The target is subunit A of an archaeal glutamine-hydrolyzing GMP synthase: MRELKILVVNNYGQFCHLIHRAVRDLDMDTKIIPNVTPIEDILAEEPDGLILSGGPEMERAGLCFDYVREIDIPILGICLGHQAIALAYGGHVHSGKKGGYAEIEIEVIEEDDILRGLGPKITVWASHADEVAILPEGFIHLARSDICEIEAMRHPTKPIYGVQWHPEVSHTKKGDELLTNFFEVCDRY

The starting design is an 85-residue minibinder: MSEEELVELILFLFEYLDQGEIVEILMDAGFSPEELKKLFSKAYIKYFKKHYPNISEKNFKILIEMQMDDLAETIEEYKEEQRRR

A model of the two together, with the target as the first chain:
């Protein structure tokens, strides 16, 4: 796999720098950009993929809705980024009754692309108060857990993926494998 | 600046900068690794209690430990970069 250019969009989550570190340590050309970076400036960088970080508040997701709808390269949304993708495509997000602040077990429903080789179950770190309650129409349901039904999803035709857990943190098993699977999507696109 | 004022500055900077940028600014200003660990510990406690008010005590301690381990790695990366200059 060639060295890809992966831009990490900062939604002000406390793990954004861990995303950057993980991507860099997997030998990719990467930097963190503000979530208010104009689309034309993103395209001028000629990135191979975007990763949307987690964050504390959807109100501070900046231009992520526009990125997801308008930018035609692979996109991976993590935690709040996953929820932003769902909202951008007509899904729903609500406050999770149980909250996800622990090591949890993910059941892989579909190993399509980013979850290839990770099933049938993986242990991950979850750190979220909100969750995707309604999958956007046509999206493919990739994973679930006992605390969150929609742990992972993808767009039916575009290379747009979301995961509710944190592949970038040390308590998540196989986080690097998930990121590498996403890079394979970027490399083929 | 007092310790409390520095903790509030770090909390403010969390809204605009990543951890690496904050570490660089403070270490360039002369703060030691030990001082940063103390300040960031207090800042993370305040930050996560505000943003995750329903977190269990056990999981809160794990989350803080993860952030402090990550901070230690960020400080080492800063030191390596400075040795190359």
């Amino acid at each position: 796999m060639r060295e890809l250019k992966i831009l990490v969009v900062n939604n002000y989550g406390q793990f954004c720098h861990l995303i950057h570190r993980a991507v860099r340590d997997l030998d990719m050309d990467t930097k963190i950009i503000p979530n208010v970076t104009p689309i034309e400036d993103i395209l001028a960088e000629e990135p191979d993929g975007l990763i949307l970080s987690g964050g504390p508040e959807m109100e501070r997701a900046g231009l992520c809705f526009d990125y997801v709808r308008e930018i035609d390269i692979p996109i991976l949304g993590i935690c709040l980024g996953h929820q932003a993708i769902a909202l951008a495509y007509g899904g729903h997000v609500h406050s999770g009754k149980k909250g996800g602040y622990a090591e949890i077990e993910i059941e892989v429903i579909e190993e399509d692309d980013i979850l290839r080789g990770l099933g049938p179950k993986i242990t991950v770190w979850a750190s979220h108060a909100d969750e995707v309650a309604i999958l956007p129409e046509g999206f493919i349901h990739l994973a679930r857990s006992d605390i969150c039904e929609i742990e992972a999803m993808r767009h039916p035709t575009k290379p747009i993926y979301g995961v509710q857990w944190h592949p970038e943190v040390s308590h998540t098993k196989k986080g690097d494998e998930l990121l590498t699977n996403f890079f394979e999507v970027c490399d083929r696109y | 600046m007092s310790e409390e004022e520095l903790v509030e500055l770090i909390l403010f900077l969390f809204e605009y900068l990543d951890q690496g940028e904050i570490v660089e600014i403070l270490m360039d200003a002369g703060f030691s690794p030990e001082e940063l660990k103390k300040l960031f510990s207090k800042a993370y406690i305040k930050y996560f209690k505000k943003h995750y008010p329903n977190i269990s005590e056990k999981n809160f301690k794990i989350l803080i430990e993860m952030q402090m381990d990550d901070l230690a790695e960020t400080i080492e990366e800063y030191k390596e970069e400075q040795r190359r200059r």

The site on the target has a largely nonpolar patch, formed by Phe15, Val169 and His171 in loops and Tyr101 and Trp125 in strands. Beside it are the loop residue Gln14 and a helix carrying His17, Leu18, Arg21 and Arg24. The binder's fourth helix spans both regions, setting Ile62, Leu63 and Met66 on the patch and pairing Asp70, Glu73 and Glu77 with the arginines. Its other helices reach target residues including Gln14, His17, Pro56 and Arg60.

All structures and outcomes here come from a prediction model, and no binding has been measured. Each variant is made from, and compared with, the best design so far, called the incumbent.

The first mutation, Glu77Tyr in the binder's fourth helix, is computed to be unfavorable. The glutamate forms salt bridges with target Arg21 and Arg24, which a neutral tyrosine cannot replace. That loss is a plausible cause, but the variant cannot be placed reliably on the target, so its contacts are unknown.

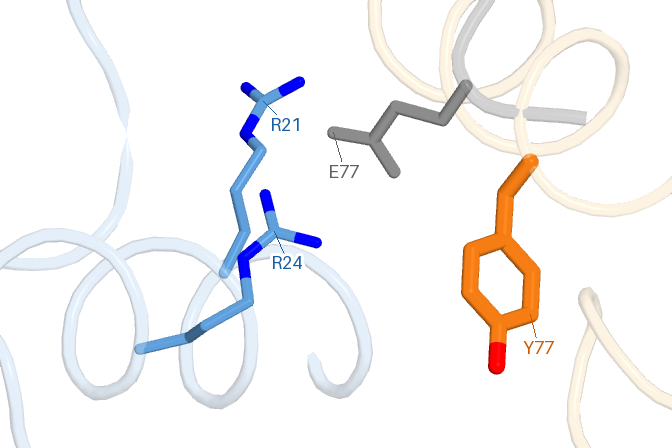
Glu77Tyr beside target Arg21 and Arg24, with the old side chain in gray, the new one in orange and target residues in blue. The close-ups each come from a single predicted structure, whose polar contacts are dashed; the text follows the consensus of the predictions, so the two can differ.

With Ile62Val and Glu77Pro together, predicted affinity falls. In the incumbent, Ile62 rests on target Trp125 and His171, while the variant's position is too uncertain to interpret. Proline removes the charge at 77 and, lacking a backbone NH, tends to disrupt helices, though this pair alone cannot assign the blame.

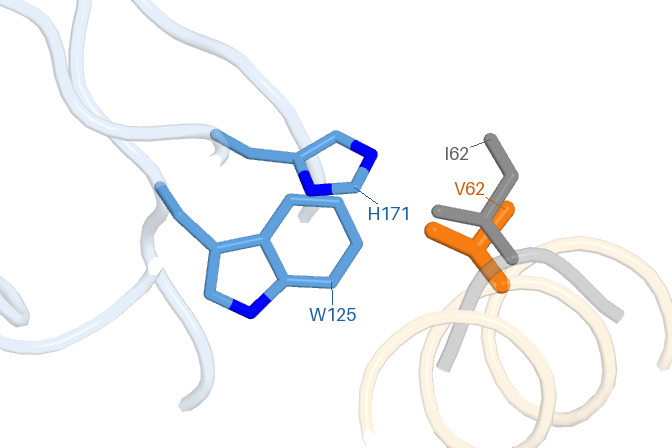
Ile62Val from the double variant, with target Trp125 and His171.

Ile62Val alone is predicted to be neutral. Valine is one carbon smaller but still reaches target Trp125 and His171. This suggests that the proline causes the previous loss. The starting design remains the incumbent.

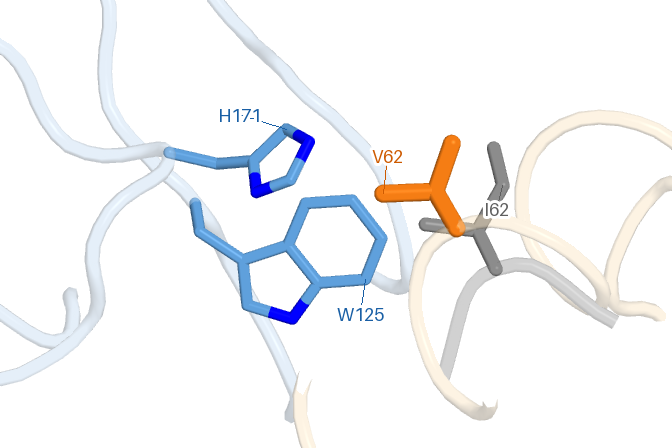
Ile62Val on its own, with target Trp125 and His171.

The next variant combines His51Tyr in the third helix with Gln67Leu in the fourth, and predicted affinity rises sharply. Tyr51 keeps the histidine's contact with target Pro56 and adds a hydrogen bond to Glu57. Leu67 gives up a hydrogen bond to the backbone of target Gln14 but stays against Phe15, whose ring may prefer a nonpolar neighbor. Either change could account for the gain, and both enter the new incumbent.

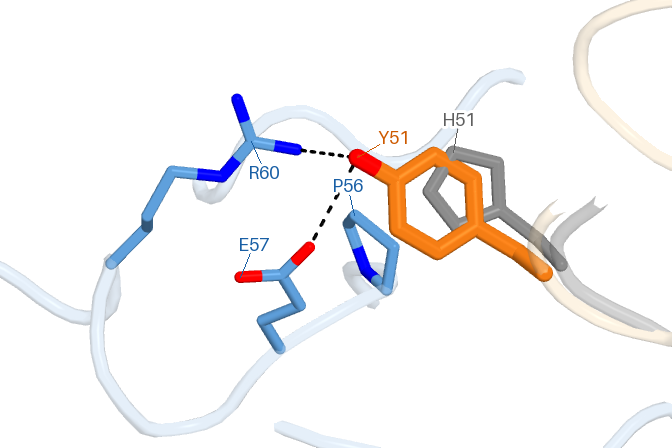
His51Tyr near target Pro56, Glu57 and Arg60.

Phe48His, in the third helix, is predicted to be deleterious. Both rings lie against target Gln14, so the contacts do not explain the difference. The smaller, more polar histidine may fit its surroundings less well, and Phe48 stays.

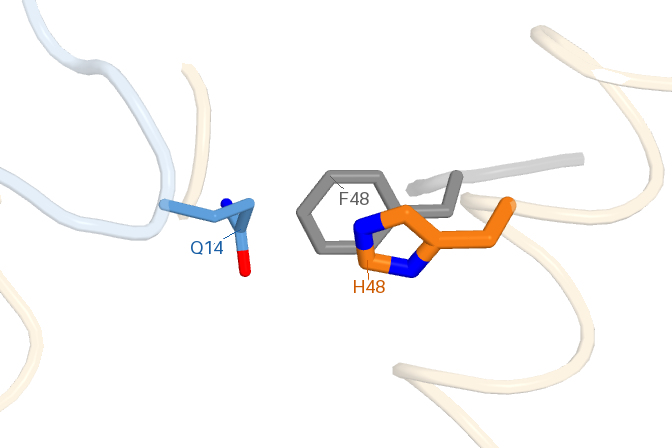
Phe48His next to target Gln14.

Glu15Lys reverses a charge in the first helix and is computed to be favorable. The incumbent's glutamate leans on target Arg60, whereas the lysine hydrogen-bonds to that residue through its backbone. Charge alone would argue against putting lysine near arginine, and a backbone bond needs no particular side chain, so the benefit may be indirect. Lys15 is carried forward.

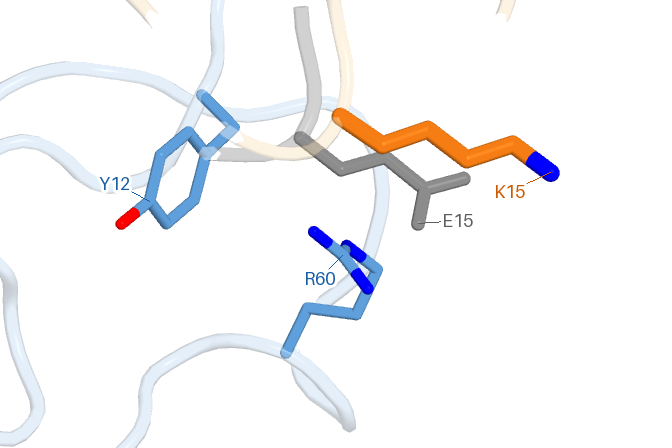
Glu15Lys with target Tyr12 and Arg60.

Predicted affinity falls with Leu63Ala in the fourth helix. The leucine touches target Phe15 and Trp125, while alanine touches Tyr101 and Trp125. Other contacts come and go, including the loss of a hydrogen bond from binder Tyr47 to the backbone of target Tyr12. A methyl group probably fills this aromatic patch too poorly, and the leucine is retained.

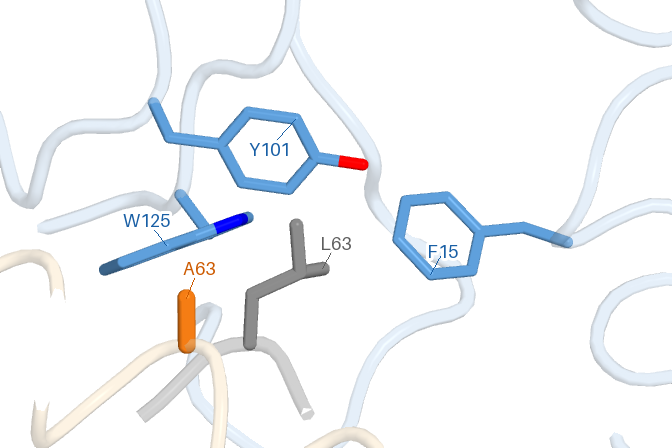
Leu63Ala among target Phe15, Tyr101 and Trp125.

Gln19Lys, in the second helix, is predicted to be strongly beneficial. The glutamine lies against target His17, but the lysine hydrogen-bonds to the backbone of Gln14, a suitable job for an amino group on a long, flexible chain. The whole binder shifts: its Asp18 moves from target Ile32 to Tyr12, its Leu63 gains target Tyr101 and its Met66 gains target Phe15, while its Phe14 and Tyr44 leave target Gln14. The gain may owe as much to this new seating as to the bond itself. This variant becomes the incumbent.

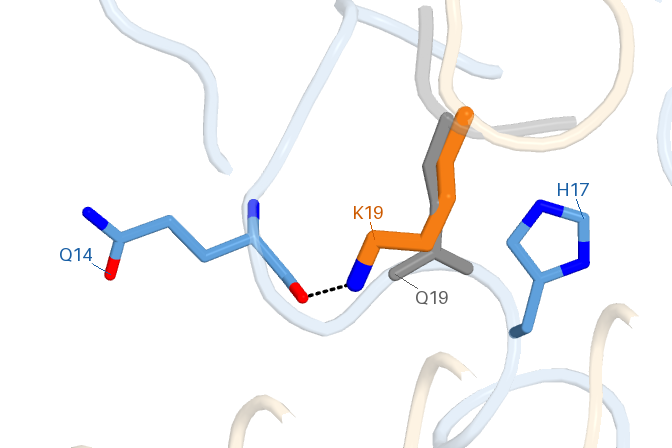
Gln19Lys with target Gln14 and His17, the old binder overlaid on the new pose.

A charge reversal in the fourth helix, Glu73Lys, is computed to be unfavorable. Glu73 touches target His17 and Arg21 and forms a salt bridge with Arg24. Lysine keeps only the Arg21 contact and is presumably repelled by the arginines. The binder also moves, breaking the bond from its Lys19 to target Gln14. The mutation is dropped.

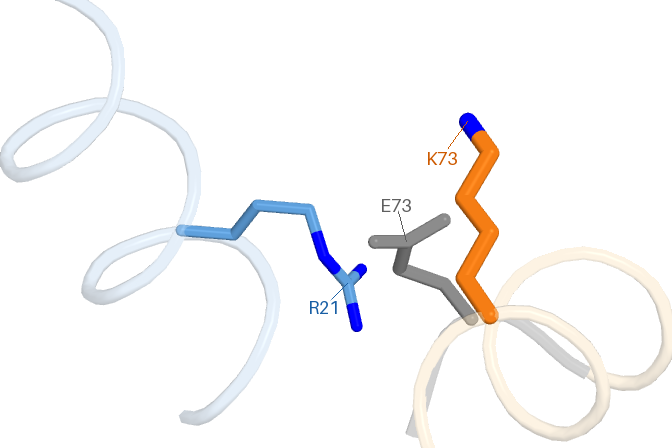
Glu73Lys beside target Arg21, the old binder overlaid on the new pose.

When Leu67Gln restores the starting residue, predicted affinity falls. Leucine sits against target Gln14 and Phe15. Glutamine recovers its hydrogen bond to the Gln14 backbone, but loses Phe15, and the pose shifts so that binder Lys19 no longer bonds to that backbone. This reversion isolates Leu67 as useful in the incumbent, where it stays, and illustrates that a hydrogen bond need not outweigh nonpolar contact.

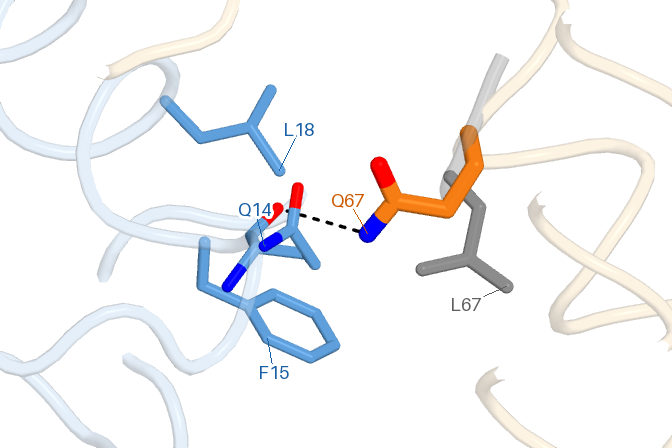
Leu67Gln with target Gln14, Phe15 and Leu18.

Asp69Tyr, also in the fourth helix, is predicted to be deleterious. Both side chains touch target Leu18, but only aspartate forms a salt bridge with Arg21. New interactions elsewhere, including a salt bridge from binder Glu80 to target Arg24, apparently do not compensate, and Asp69 is kept.

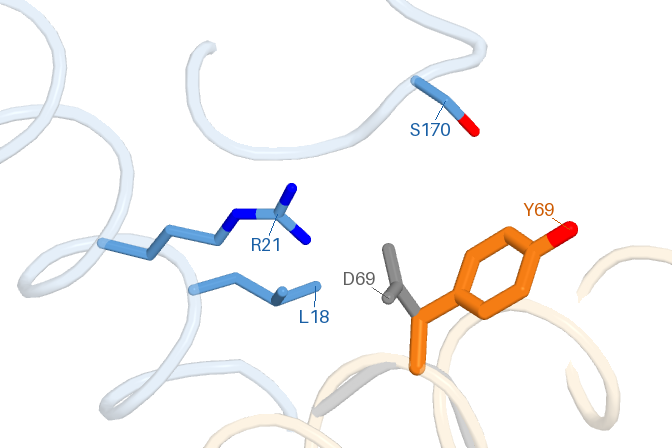
Asp69Tyr near target Leu18, Arg21 and Ser170.

Pairing Tyr16Thr in the first helix with Glu65Tyr in the fourth is computed to be highly unfavorable. Tyr16 only grazes target Tyr12 and Arg60, threonine only grazes Tyr12, and neither residue at 65 holds a consistent target contact. Even so, the binder shifts and loses the hydrogen bonds made by its Lys15 and Lys19. The mutated residues' own contacts do not explain this, and neither mutation can be singled out. Both are discarded.

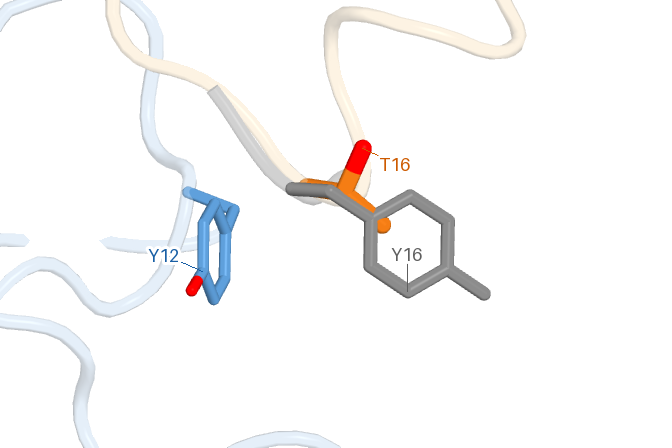
Tyr16Thr near target Tyr12, the old binder superimposed on the new pose.

Predicted affinity falls steeply with Asn59Phe and Thr74Gln, both in the fourth helix. Asn59 contacts target Ala102 and Trp125, whereas phenylalanine reaches Trp125, Val169 and His171. At 74, simple contact with target His17 becomes a hydrogen bond. These look like local gains, but the binder moves, separating its Ile62 from target Trp125 and breaking the Lys19 bond. One or both larger side chains may be incompatible with the incumbent's fit, and neither is adopted.

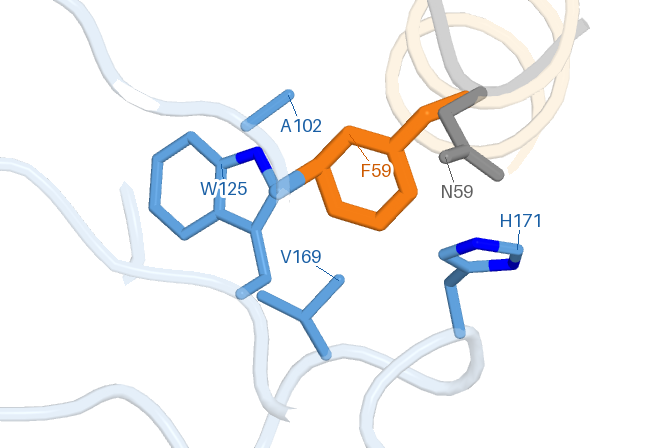
Asn59Phe with target Ala102, Trp125, Val169 and His171, the old binder superimposed on the new pose.

Lys19Leu is predicted to be strongly deleterious. The leucine side chain cannot hydrogen-bond to the backbone of target Gln14 and settles against His17. As the pose changes, binder Asp18, Asn59 and Leu63 lose their respective contacts with target Tyr12, Trp125 and Tyr101. This supports the idea that the lysine, which stays, helps position the whole binder.

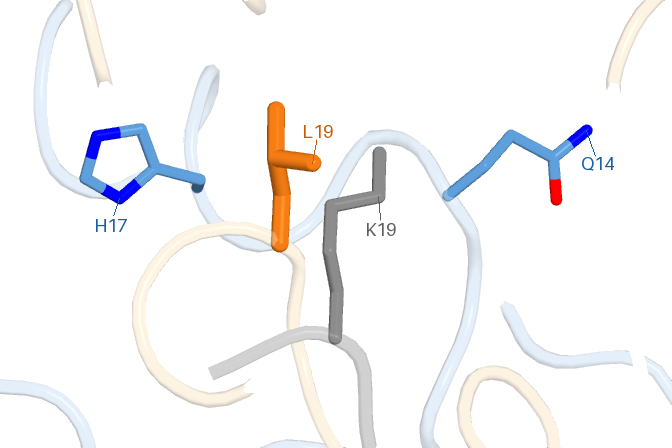
Lys19Leu with target Gln14 and His17.

With Thr74Tyr, predicted affinity falls a long way. Either residue touches target His17, but with tyrosine present, binder Asp70 loses its close fit against that histidine and binder Glu77 loses a hydrogen bond to target His20. The large ring probably crowds its neighbors, and it is not carried forward.

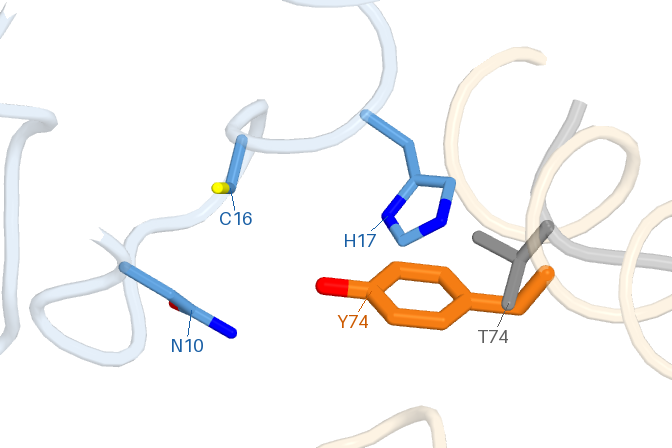
Thr74Tyr near target Asn10, Cys16 and His17.

Thr74Ser is predicted to be neutral. Serine preserves the contact with target His17, so the threonine's methyl group seems dispensable. Binder Asp18 gains a hydrogen bond to target Asn10, as it does in the tyrosine variant, suggesting that this bond decides neither outcome. The incumbent keeps Thr74.

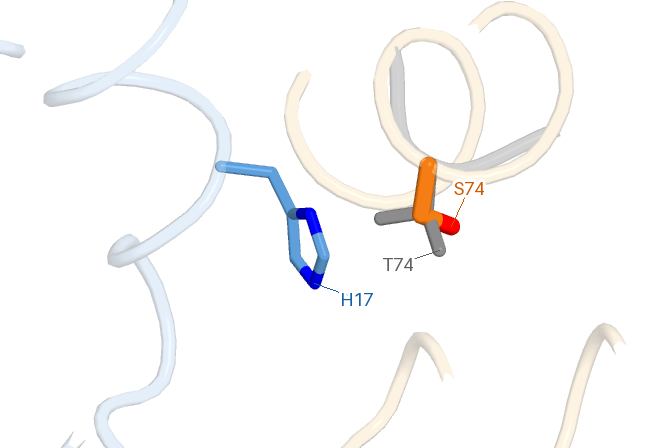
Thr74Ser beside target His17.

Lys19Tyr is computed to be very unfavorable. Like glutamine and leucine at this position, tyrosine lies against target His17 instead of bonding to the Gln14 backbone. The binder shifts, and its Asp18, Asn59 and Leu63 lose the same contacts as with leucine. A hydroxyl on a rigid ring seems a poor substitute for lysine's flexible, charged tip, and Lys19 remains.

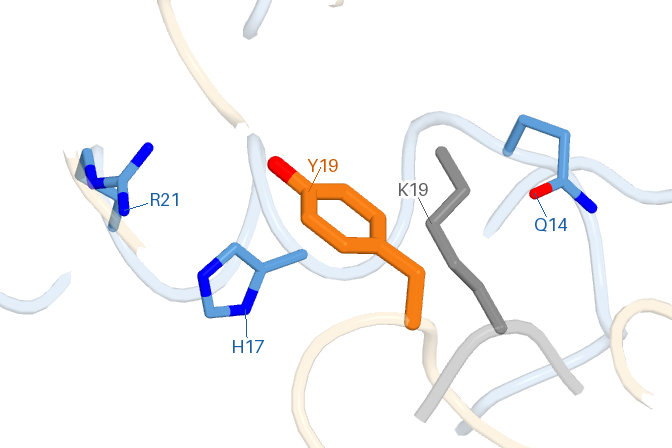
Lys19Tyr with target Gln14, His17 and Arg21.

For Asp70Leu in the fourth helix, predicted affinity falls sharply. The aspartate touches target Phe15, His17 and Leu18 and hydrogen-bonds to the backbone of the latter two. These lie at the start of a helix, where exposed NH groups suit a carboxylate. Leucine still touches His17 and Leu18 but cannot accept those bonds, which probably explains the loss. The binder also shifts, and its Met66 leaves target His171. Asp70 is retained.

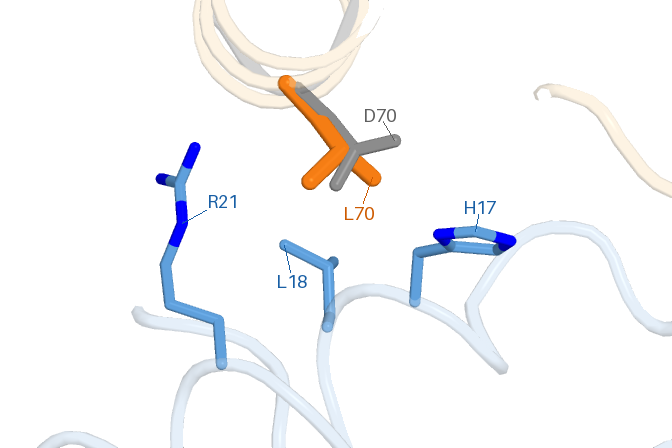
Asp70Leu with target His17, Leu18 and Arg21, the old binder overlaid on the new pose.

The best design overall carries Glu15Lys, Gln19Lys, His51Tyr and Gln67Leu, with a confidently modelled interface and a predicted affinity far above that of the start: MSEEELVELILFLFKYLDKGEIVEILMDAGFSPEELKKLFSKAYIKYFKKYYPNISEKNFKILIEMLMDDLAETIEEYKEEQRRR

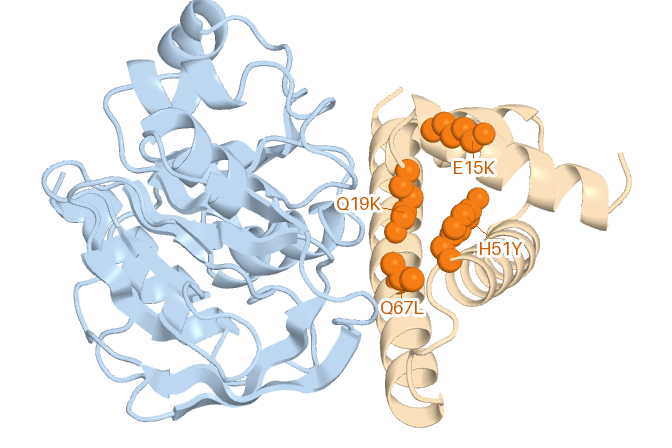
The final complex, with the target in pale blue, the binder in pale orange and the side chains that differ from the start as orange spheres.

Against this target, the predictions favor a helix that is nonpolar along one stretch and acidic along the next. Binder Ile62, Leu63, Met66 and Leu67 cover the patch around target Phe15 and Trp125, while binder Phe48, Tyr52 and Ile55 gather around target Tyr101. Valine is tolerated at 62, but leucine is preferred to alanine at 63 and to glutamine at 67, and phenylalanine to histidine at 48. Further along, binder Asp69 and Glu73 pair with target Arg21 and Arg24, binder Asp70 caps the target helix, and binder Glu77 hydrogen-bonds to target His17 and His20. Position 74 suits a small residue such as threonine or serine.

Away from that helix, the predictions strongly favor lysine at binder position 19, reaching the backbone of target Gln14. They also prefer lysine to glutamate at 15, for less clear reasons, while Tyr51 is never tested alone. They disfavor removing the acids that face the target helix, placing a bulky ring at 74, and adding local contacts at the expense of the pose that Lys19 and Leu67 appear to support.